# Reading a minibinder interface, mutant by mutant

The target is a DUF4262 domain-containing protein from Rhodococcus: MCEMCDGKSAAQMERDLRRSIRRHGWALQYVQSGIDEYDVYPAYCYSVGHTAKGLPELVVTGRVADQSAQVLNDLGSWQASGLDLRPGDRHTAGGLDVYLVEVRECESWLLGAVAMYGRIRALQAVWADCRGLLPWEGAEDSTIVQPLLGPPRNGTGAP

The starting design is an 86-residue minibinder: MAERLKGRVREIWVFLPEDDPDRVVLSLSHEQPSDSVLNIFVEFPAAKTDEEQRAYERFLREQFGVSDDDLAEAREKLRALRERRR

Here is the predicted structure of the unmutated complex.
């Protein structure tokens, strides 16, 4: 929450976001945090707008902004067209092989969506690496570069 | 097809968190030819040197396509916000 901005209040930001959602169906929020002189933390991107239609919001972590948008816009478009996205489903979106995981702590991550709708559901599109491996299938700490926001469907030892 | 996400920054907003004077949050509103809007939030510490500032600006240009005009606007907005606070 930012109280001081360049002439734009929190209420105005929310109104602008609502206008964007009306015009386009949903908006994407890309969050890059932890930039400092030593490290760049993994970014994440989430949707705001699907909840108004009774659908889950969508999240991806650990990818750059334009690829994140491609993933979420693909999935969002399919969902808006009637595809029932469920935890455990696998898709090719934004050129990535993704596995859907239920997000457990939406209030900690999808702040803009929670601010707009209160209670929400969300699915994370967990991408497979260049070997086709999901983070919990890899030999090393793949979850460092792609944080998981909920347990995998099979209940494996996620971080 | 490959270009639907190649919009440029249309608006830039600067936030100074009240509880942390050493942080700056930029909000970038990205104009897209697609059927969605992309809002980008970047948080970084206040630059202590000109070299740090140039590094942050290079990061913004390379990762998010922020133009030199956008960077100049953001610098001016940040300066004005800081003068209003102190």
């Amino acid at each position: 929450m930012c109280e001081m901005c360049d002439g734009k209040s929190a209420a105005q930001m929310e109104r602008d976001l609502r206008r964007s959602i009306r015009r386009h169906g949903w908006a994407l929020q890309y969050v890059q945090s932890g930039i400092d002189e030593y490290d760049v933390y993994p970014a994440y991107c989430y949707s705001v707008g699907h909840t108004a239609k009774g659908l889950p919001e969508l999240v991806v972590t650990g990818r750059v902004a334009d690829q994140s948008a491609q993933v979420l816009n693909d999935l969002g478009s399919w969902q808006a067209s009637g595809l029932d996205l469920r935890p455990g489903d696998r898709h090719t979106a934004g050129g990535l092989d993704v596995y859907l995981v239920e997000v457990r702590e939406c209030e900690s991550w999808l702040l803009g969506a929670v601010a707009m709708y209160g209670r929400i559901r969300a699915l994370q599109a967990v991408w497979a690496d260049c070997r086709g491996l999901l983070p919990w299938e890899g030999a090393e700490d793949s979850t460092i570069v792609q944080p998981l926001l909920g347990p995998p469907r099979n209940g494996t030892g996620a971080p | 097809m490959a270009e639907r996400l190649k919009g440029r920054v249309r608006e830039i907003w600067v936030f100074l968190p009240e509880d942390d004077p050493d942080r700056v949050v930029l909000s970038l509103s990205h104009e897209q030819p697609s059927d969605s809007v992309l809002n980008i939030f970047v948080e970084f510490p206040a630059a202590k040197t000109d070299e740090e500032q140039r590094a942050y600006e290079r990061f913004l240009r390379e990762q998010f396509g922020v133009s030199d005009d956008d960077l100049a606007e953001a610098r001016e907005k940040l300066r004005a916000l800081r003068e209003r606070r102190r």

The site includes a target strand, L28 to V31, and helical residues such as M13, D16, S20, A65 and N73. The binder's third strand pairs with that strand through backbone hydrogen bonds, while its first strand lies near the target's M13.

All structures and binding outcomes here are model predictions, and experiments might show something different.

## 1. Positions 45 and 85

Problem: Binder P45, in the third strand, rests against target D36, while helical R85 has no lasting target contact. What follows from P to F at position 45 and R to L at position 85?

Solution: The mutant ranks far worse and cannot be placed reliably, so the start remains the running best. Either mutation could be responsible.

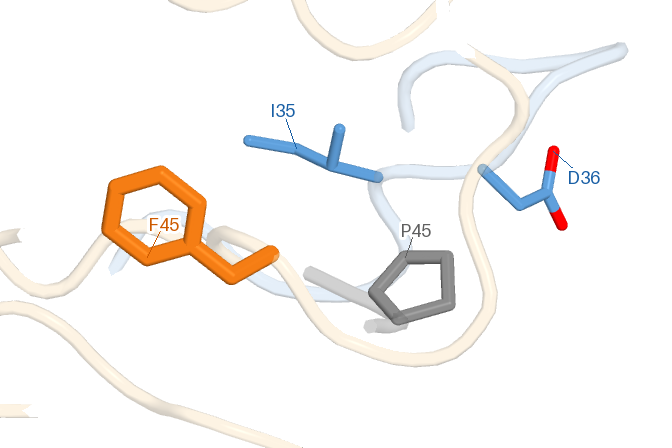
P to F at position 45 near target I35 and D36, overlaid on the earlier pose, with the old side chain gray, the new orange and target residues blue. Each close-up shows one of several predicted models, with close polar atoms joined by dashes; the text follows the consensus of the predictions, so the two can differ.

## 2. Positions 18 and 42

Problem: Binder loop residue E18 grazes target E3, and third-strand V42 lies against target Q32. How do E to F at position 18 and V to A at position 42 fare?

Solution: This pair ranks far worse, with an uncertain binding mode, and is dropped. Alanine may support the strand poorly, or phenylalanine may disturb the loop.

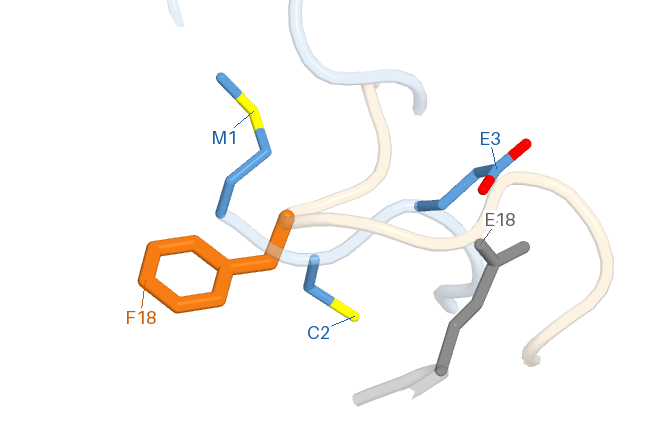
E to F at position 18 near target M1, C2 and E3, overlaid on the earlier pose.

## 3. Position 14

Problem: Binder V14, in the first strand, makes no stable contact with the target. Does V to K at position 14 matter?

Solution: It ranks worse, has no dependable pose and is discarded. Strand side chains alternate direction, and both neighbours face the target, so lysine may force a charge into the binder's core.

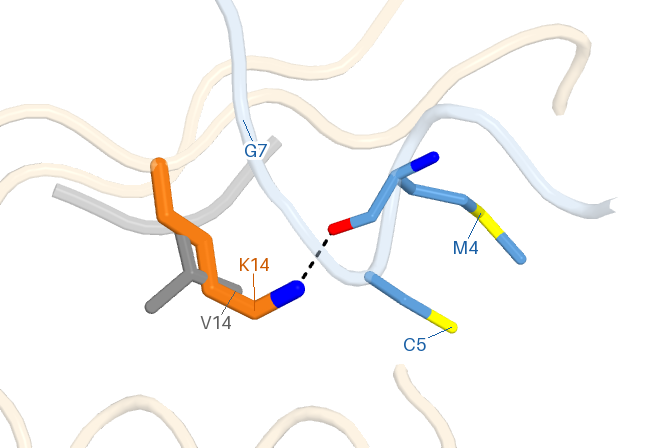
V to K at position 14, with target M4, C5 and G7.

## 4. Positions 11 and 36

Problem: Binder E11, in the first strand, forms a salt bridge with target K8. Third-strand S36 touches target W26 and hydrogen-bonds to target N73. What about E to K at position 11 and S to T at position 36?

Solution: The mutant ranks better and becomes the running best. K11 forms a salt bridge with target D16, despite the like charge of target R19 nearby. T36 keeps serine's contacts and fits more closely against N73. Binder W13 also gains target S9 and M13, though F44 and F64 lose contacts. The new charge pairing or threonine's preference for strands could explain the gain.

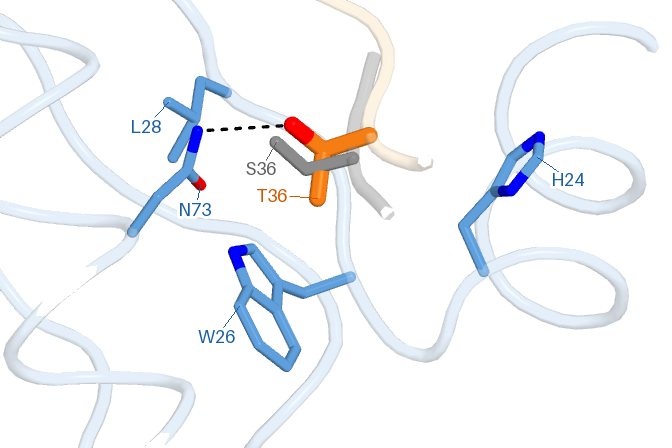
S to T at position 36, with target H24, W26, L28 and N73.

## 5. Position 16

Problem: Binder loop residue L16 brushes target C2, M4 and C5. What does L to S at position 16 do?

Solution: The ranking is about the same, and the running best stands. Serine gives up those light contacts, suggesting that they contribute little.

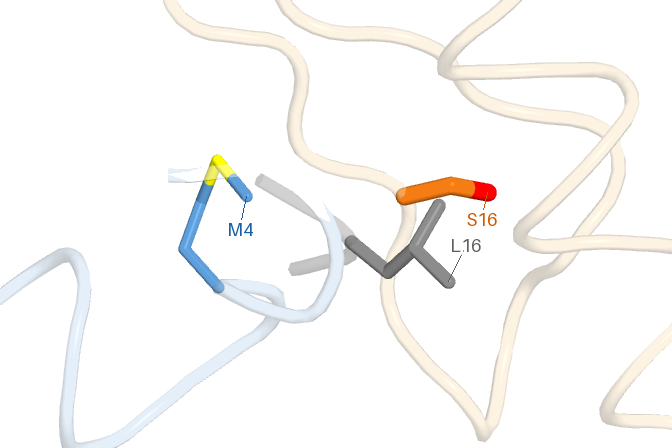
L to S at position 16, with target M4.

## 6. Positions 42 and 84

Problem: Binder V42 now skims target Q32, S33 and G34, while helical R84 forms a salt bridge with target D6. How do V to Q at position 42 and R to K at position 84 compare?

Solution: Together they rank far worse, leave the pose unresolved and are dropped. Lysine preserves the charge, so losing the branched, nonpolar valine is a plausible but unproven cause.

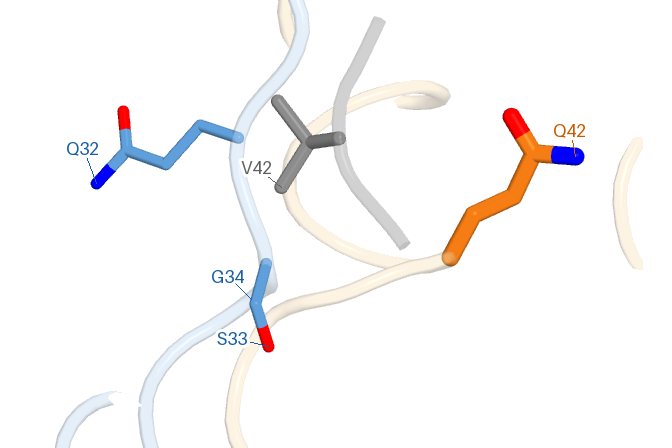
V to Q at position 42 near target Q32, S33 and G34, overlaid on the earlier pose.

## 7. Position 64

Problem: Binder F64, in the first helix, leans on target Q32. What comes of F to W at position 64?

Solution: The mutant ranks about level and is not kept. The pose shifts, with tryptophan reaching target Y30 and A65 and hydrogen-bonding to target Q32. Extra contacts need not improve predicted binding.

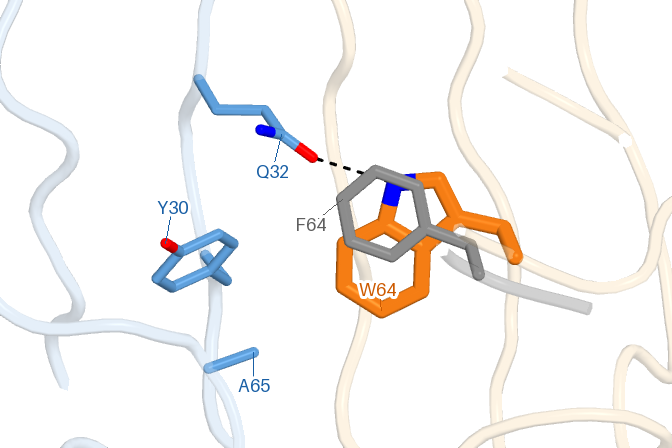
F to W at position 64, with target Y30, Q32 and A65.

## 8. Position 4

Problem: Binder loop residue R4 has no persistent partner on the target. Where does R to Q at position 4 rank?

Solution: It ranks better and is carried forward. Glutamine only grazes target V64 and D66. Elsewhere, binder R10 pairs with target D16, and binder T36 and L38 reach target L28 and Y30, respectively. The T36 hydrogen bond and R84 salt bridge disappear. The local contacts do not explain the gain, which may be indirect.

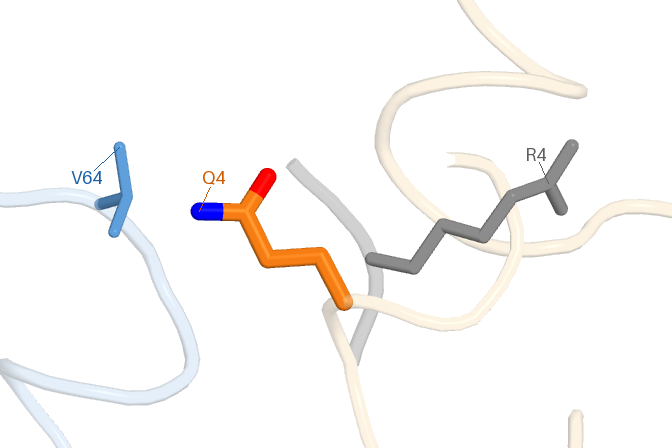
R to Q at position 4 near target V64, with the old binder overlaid on the new pose.

## 9. Positions 35 and 38

Problem: In the binder's third strand, D35 lightly meets target H24, and L38 sits against target L28 and Y30. What happens with D to G at position 35 and L to M at position 38?

Solution: The pair ranks better, giving a new running best. The G35 backbone hydrogen-bonds to H24, while M38 keeps leucine's partners and adds target A65 and A69. Binder Q32 also gains a hydrogen bond to target N73. Glycine may free the backbone, and flexible methionine may fill the nonpolar patch more fully, but their effects cannot be separated.

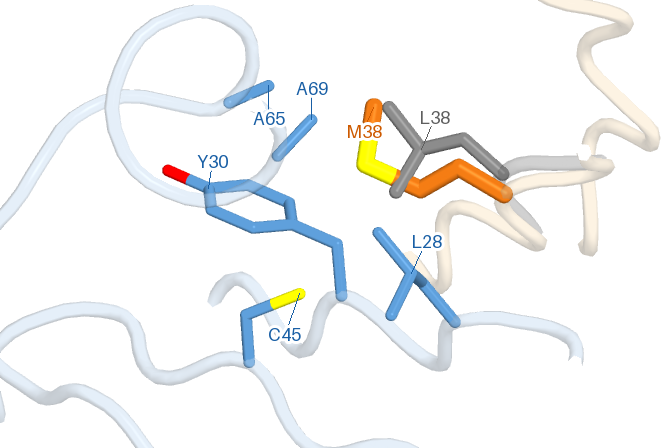
L to M at position 38, with target L28, Y30, C45, A65 and A69.

## 10. Position 16

Problem: Binder L16 now just brushes target M4. What is the effect of L to P at position 16?

Solution: Proline ranks worse, so leucine stays. The light contact goes, as does binder R10's salt bridge to target D16. Since serine was tolerated, proline's restricted backbone is a likelier cause than the missing leucine.

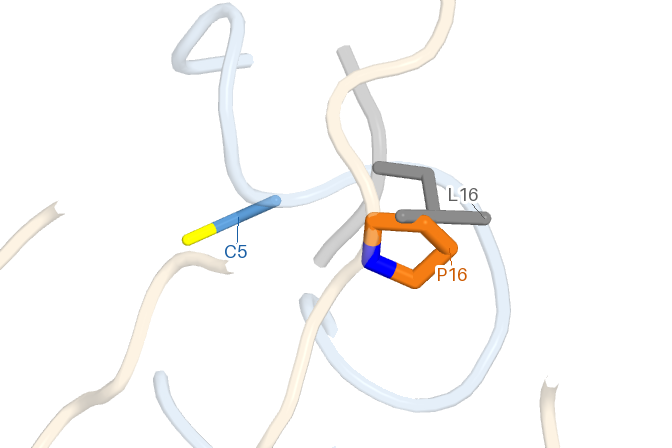
L to P at position 16, with target C5.

## 11. Positions 17 and 37

Problem: Binder loop residue P17 has no regular target contact. Third-strand V37 touches target S20 and shares a backbone hydrogen bond with target L28. How do P to E at position 17 and V to D at position 37 perform?

Solution: The mutant ranks worse and is set aside. E17 finds no partner. D37 keeps valine's contacts and adds a hydrogen bond to S20, but binder R10 and Q32 lose their links to target D16 and N73. Partly burying a charge or loosening the loop could be costly.

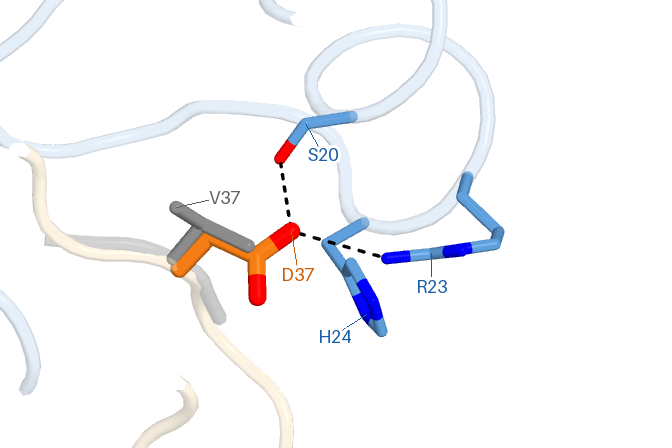
V to D at position 37, with target S20, R23 and H24.

## 12. Positions 17 and 64

Problem: Binder P17 lacks a lasting partner, and F64 now rests on target Y30. What of P to A at position 17 and F to H at position 64?

Solution: This combination ranks worse and is not adopted. A17 gains no contact, and H64 trades Y30 for a hydrogen bond to target Q32. Histidine may be too polar here, although both mutants lacking P17 have declined, hinting that it shapes the loop.

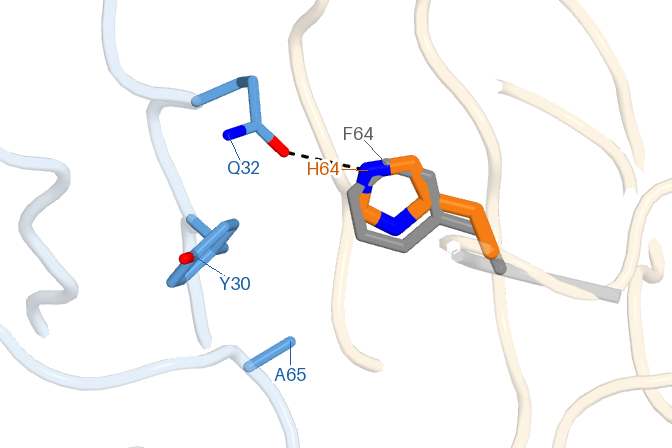
F to H at position 64, with target Y30, Q32 and A65.

## 13. Positions 13 and 27

Problem: Binder W13, in the first strand, covers target Q12 and M13, while second-strand S27 grazes M13. What results from W to Y at position 13 and S to V at position 27?

Solution: The mutant ranks better and takes over as the running best. Y13 keeps both contacts and hydrogen-bonds to target D16, which binder R10 releases. V27 settles against target M13, which binder F41 leaves. A hydroxyl suits aspartate and a nonpolar side chain suits methionine, so either mutation may help.

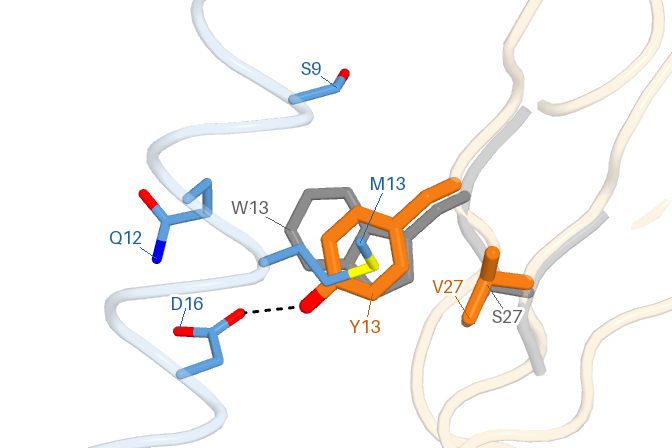
W to Y at position 13 and S to V at position 27, with target S9, Q12, M13 and D16.

## 14. Positions 41 and 77

Problem: Binder F41, in the third strand, lies against target Q29 and makes backbone hydrogen bonds with target Y30 and Q32. Helical K77 has no stable partner. How do F to L at position 41 and K to P at position 77 rank?

Solution: They rank worse and are dropped. The pose shifts, and L41 keeps the backbone bonds but loses Q29. P77 gains no contact, though it may disrupt its helix, so the smaller leucine cannot be singled out.

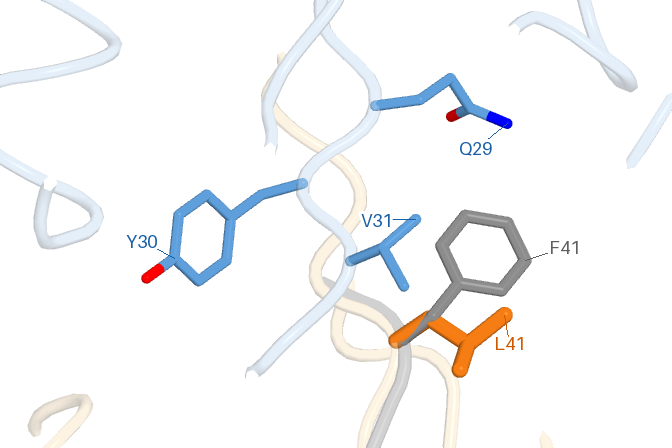
F to L at position 41, with target Q29, Y30 and V31.

## 15. Positions 18 and 37

Problem: Binder E18 now has no consistent target contact, and V37 still meets target S20 and L28. What follows from E to K at position 18 and V to G at position 37?

Solution: The ranking hardly moves, and the running best stays. K18 skims target C2 and E3, and binder K6 gains a salt bridge with target D66. G37 loses S20 but keeps the backbone bond to L28, which may matter more.

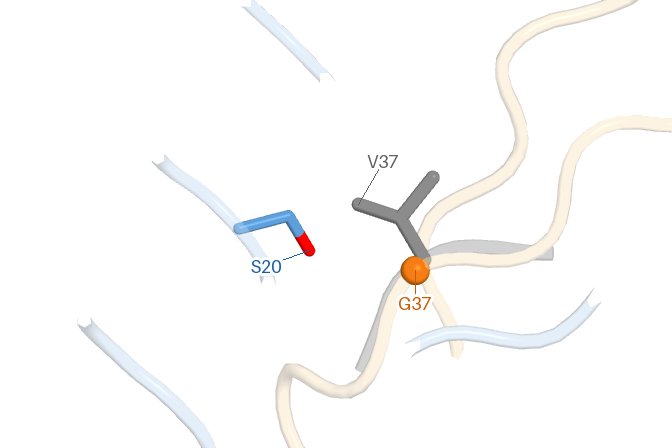
V to G at position 37, with target S20.

## 16. Positions 37 and 42

Problem: Binder V37 has those same partners, and V42 grazes target Q32. What about V to G at position 37 with V to I at position 42?

Solution: This mutant ranks about the same and is not kept. G37 again retains only its backbone bond, while I42 lies more firmly against Q32. Isoleucine probably preserves the branched, nonpolar bulk that alanine and glutamine lacked.

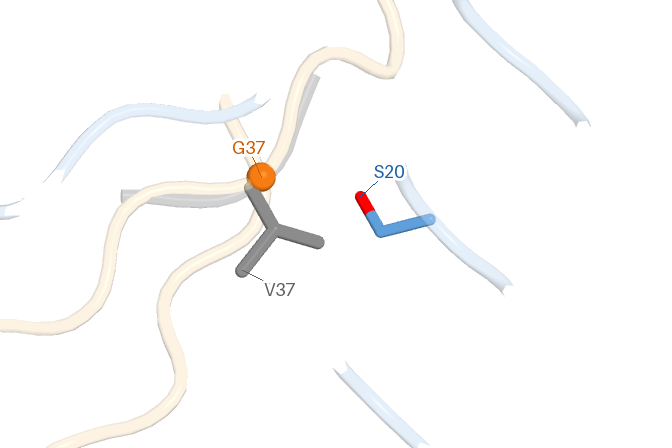
V to G at position 37, with target S20.

## What the predictions favor

The overall best is mutant 13, which includes the mutations from mutants 4, 8 and 9. It ranks far better than the start and has a confidently predicted interface: MAEQLKGRVRKIYVFLPEDDPDRVVLVLSHEQPSGTVMNIFVEFPAAKTDEEQRAYERFLREQFGVSDDDLAEAREKLRALRERRR

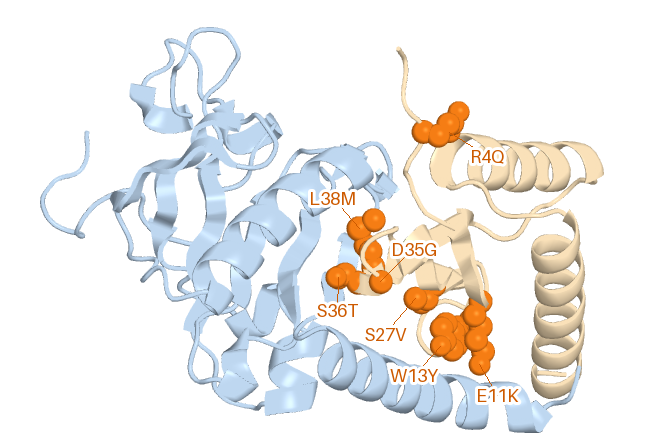
The final complex, with the target pale blue, the binder pale orange and side chains that differ from the start as orange spheres.

The predictions favor a binder strand whose positions 37, 39 and 41 make backbone hydrogen bonds with target L28, Y30 and Q32. Along it, the best design has glycine at 35 beside target H24, threonine at 36 against target W26, and flexible, nonpolar methionine at 38 reaching target L28, Y30, A65 and A69.

On the target's nearby helix, D16 suits a positive charge at binder position 11 and a tyrosine hydroxyl at 13, while M13 suits nonpolar side chains at 15 and 27. These preferences come mostly from paired mutations. Glutamine is favored over arginine at binder position 4, for unclear reasons.

In the binder, the predictions argue against lysine at 14 and proline at 16. More tentatively, they favor keeping P17, F41, P45, a branched nonpolar residue at 42 and a large aromatic at 64, while avoiding aspartate at 37 and proline within a helix.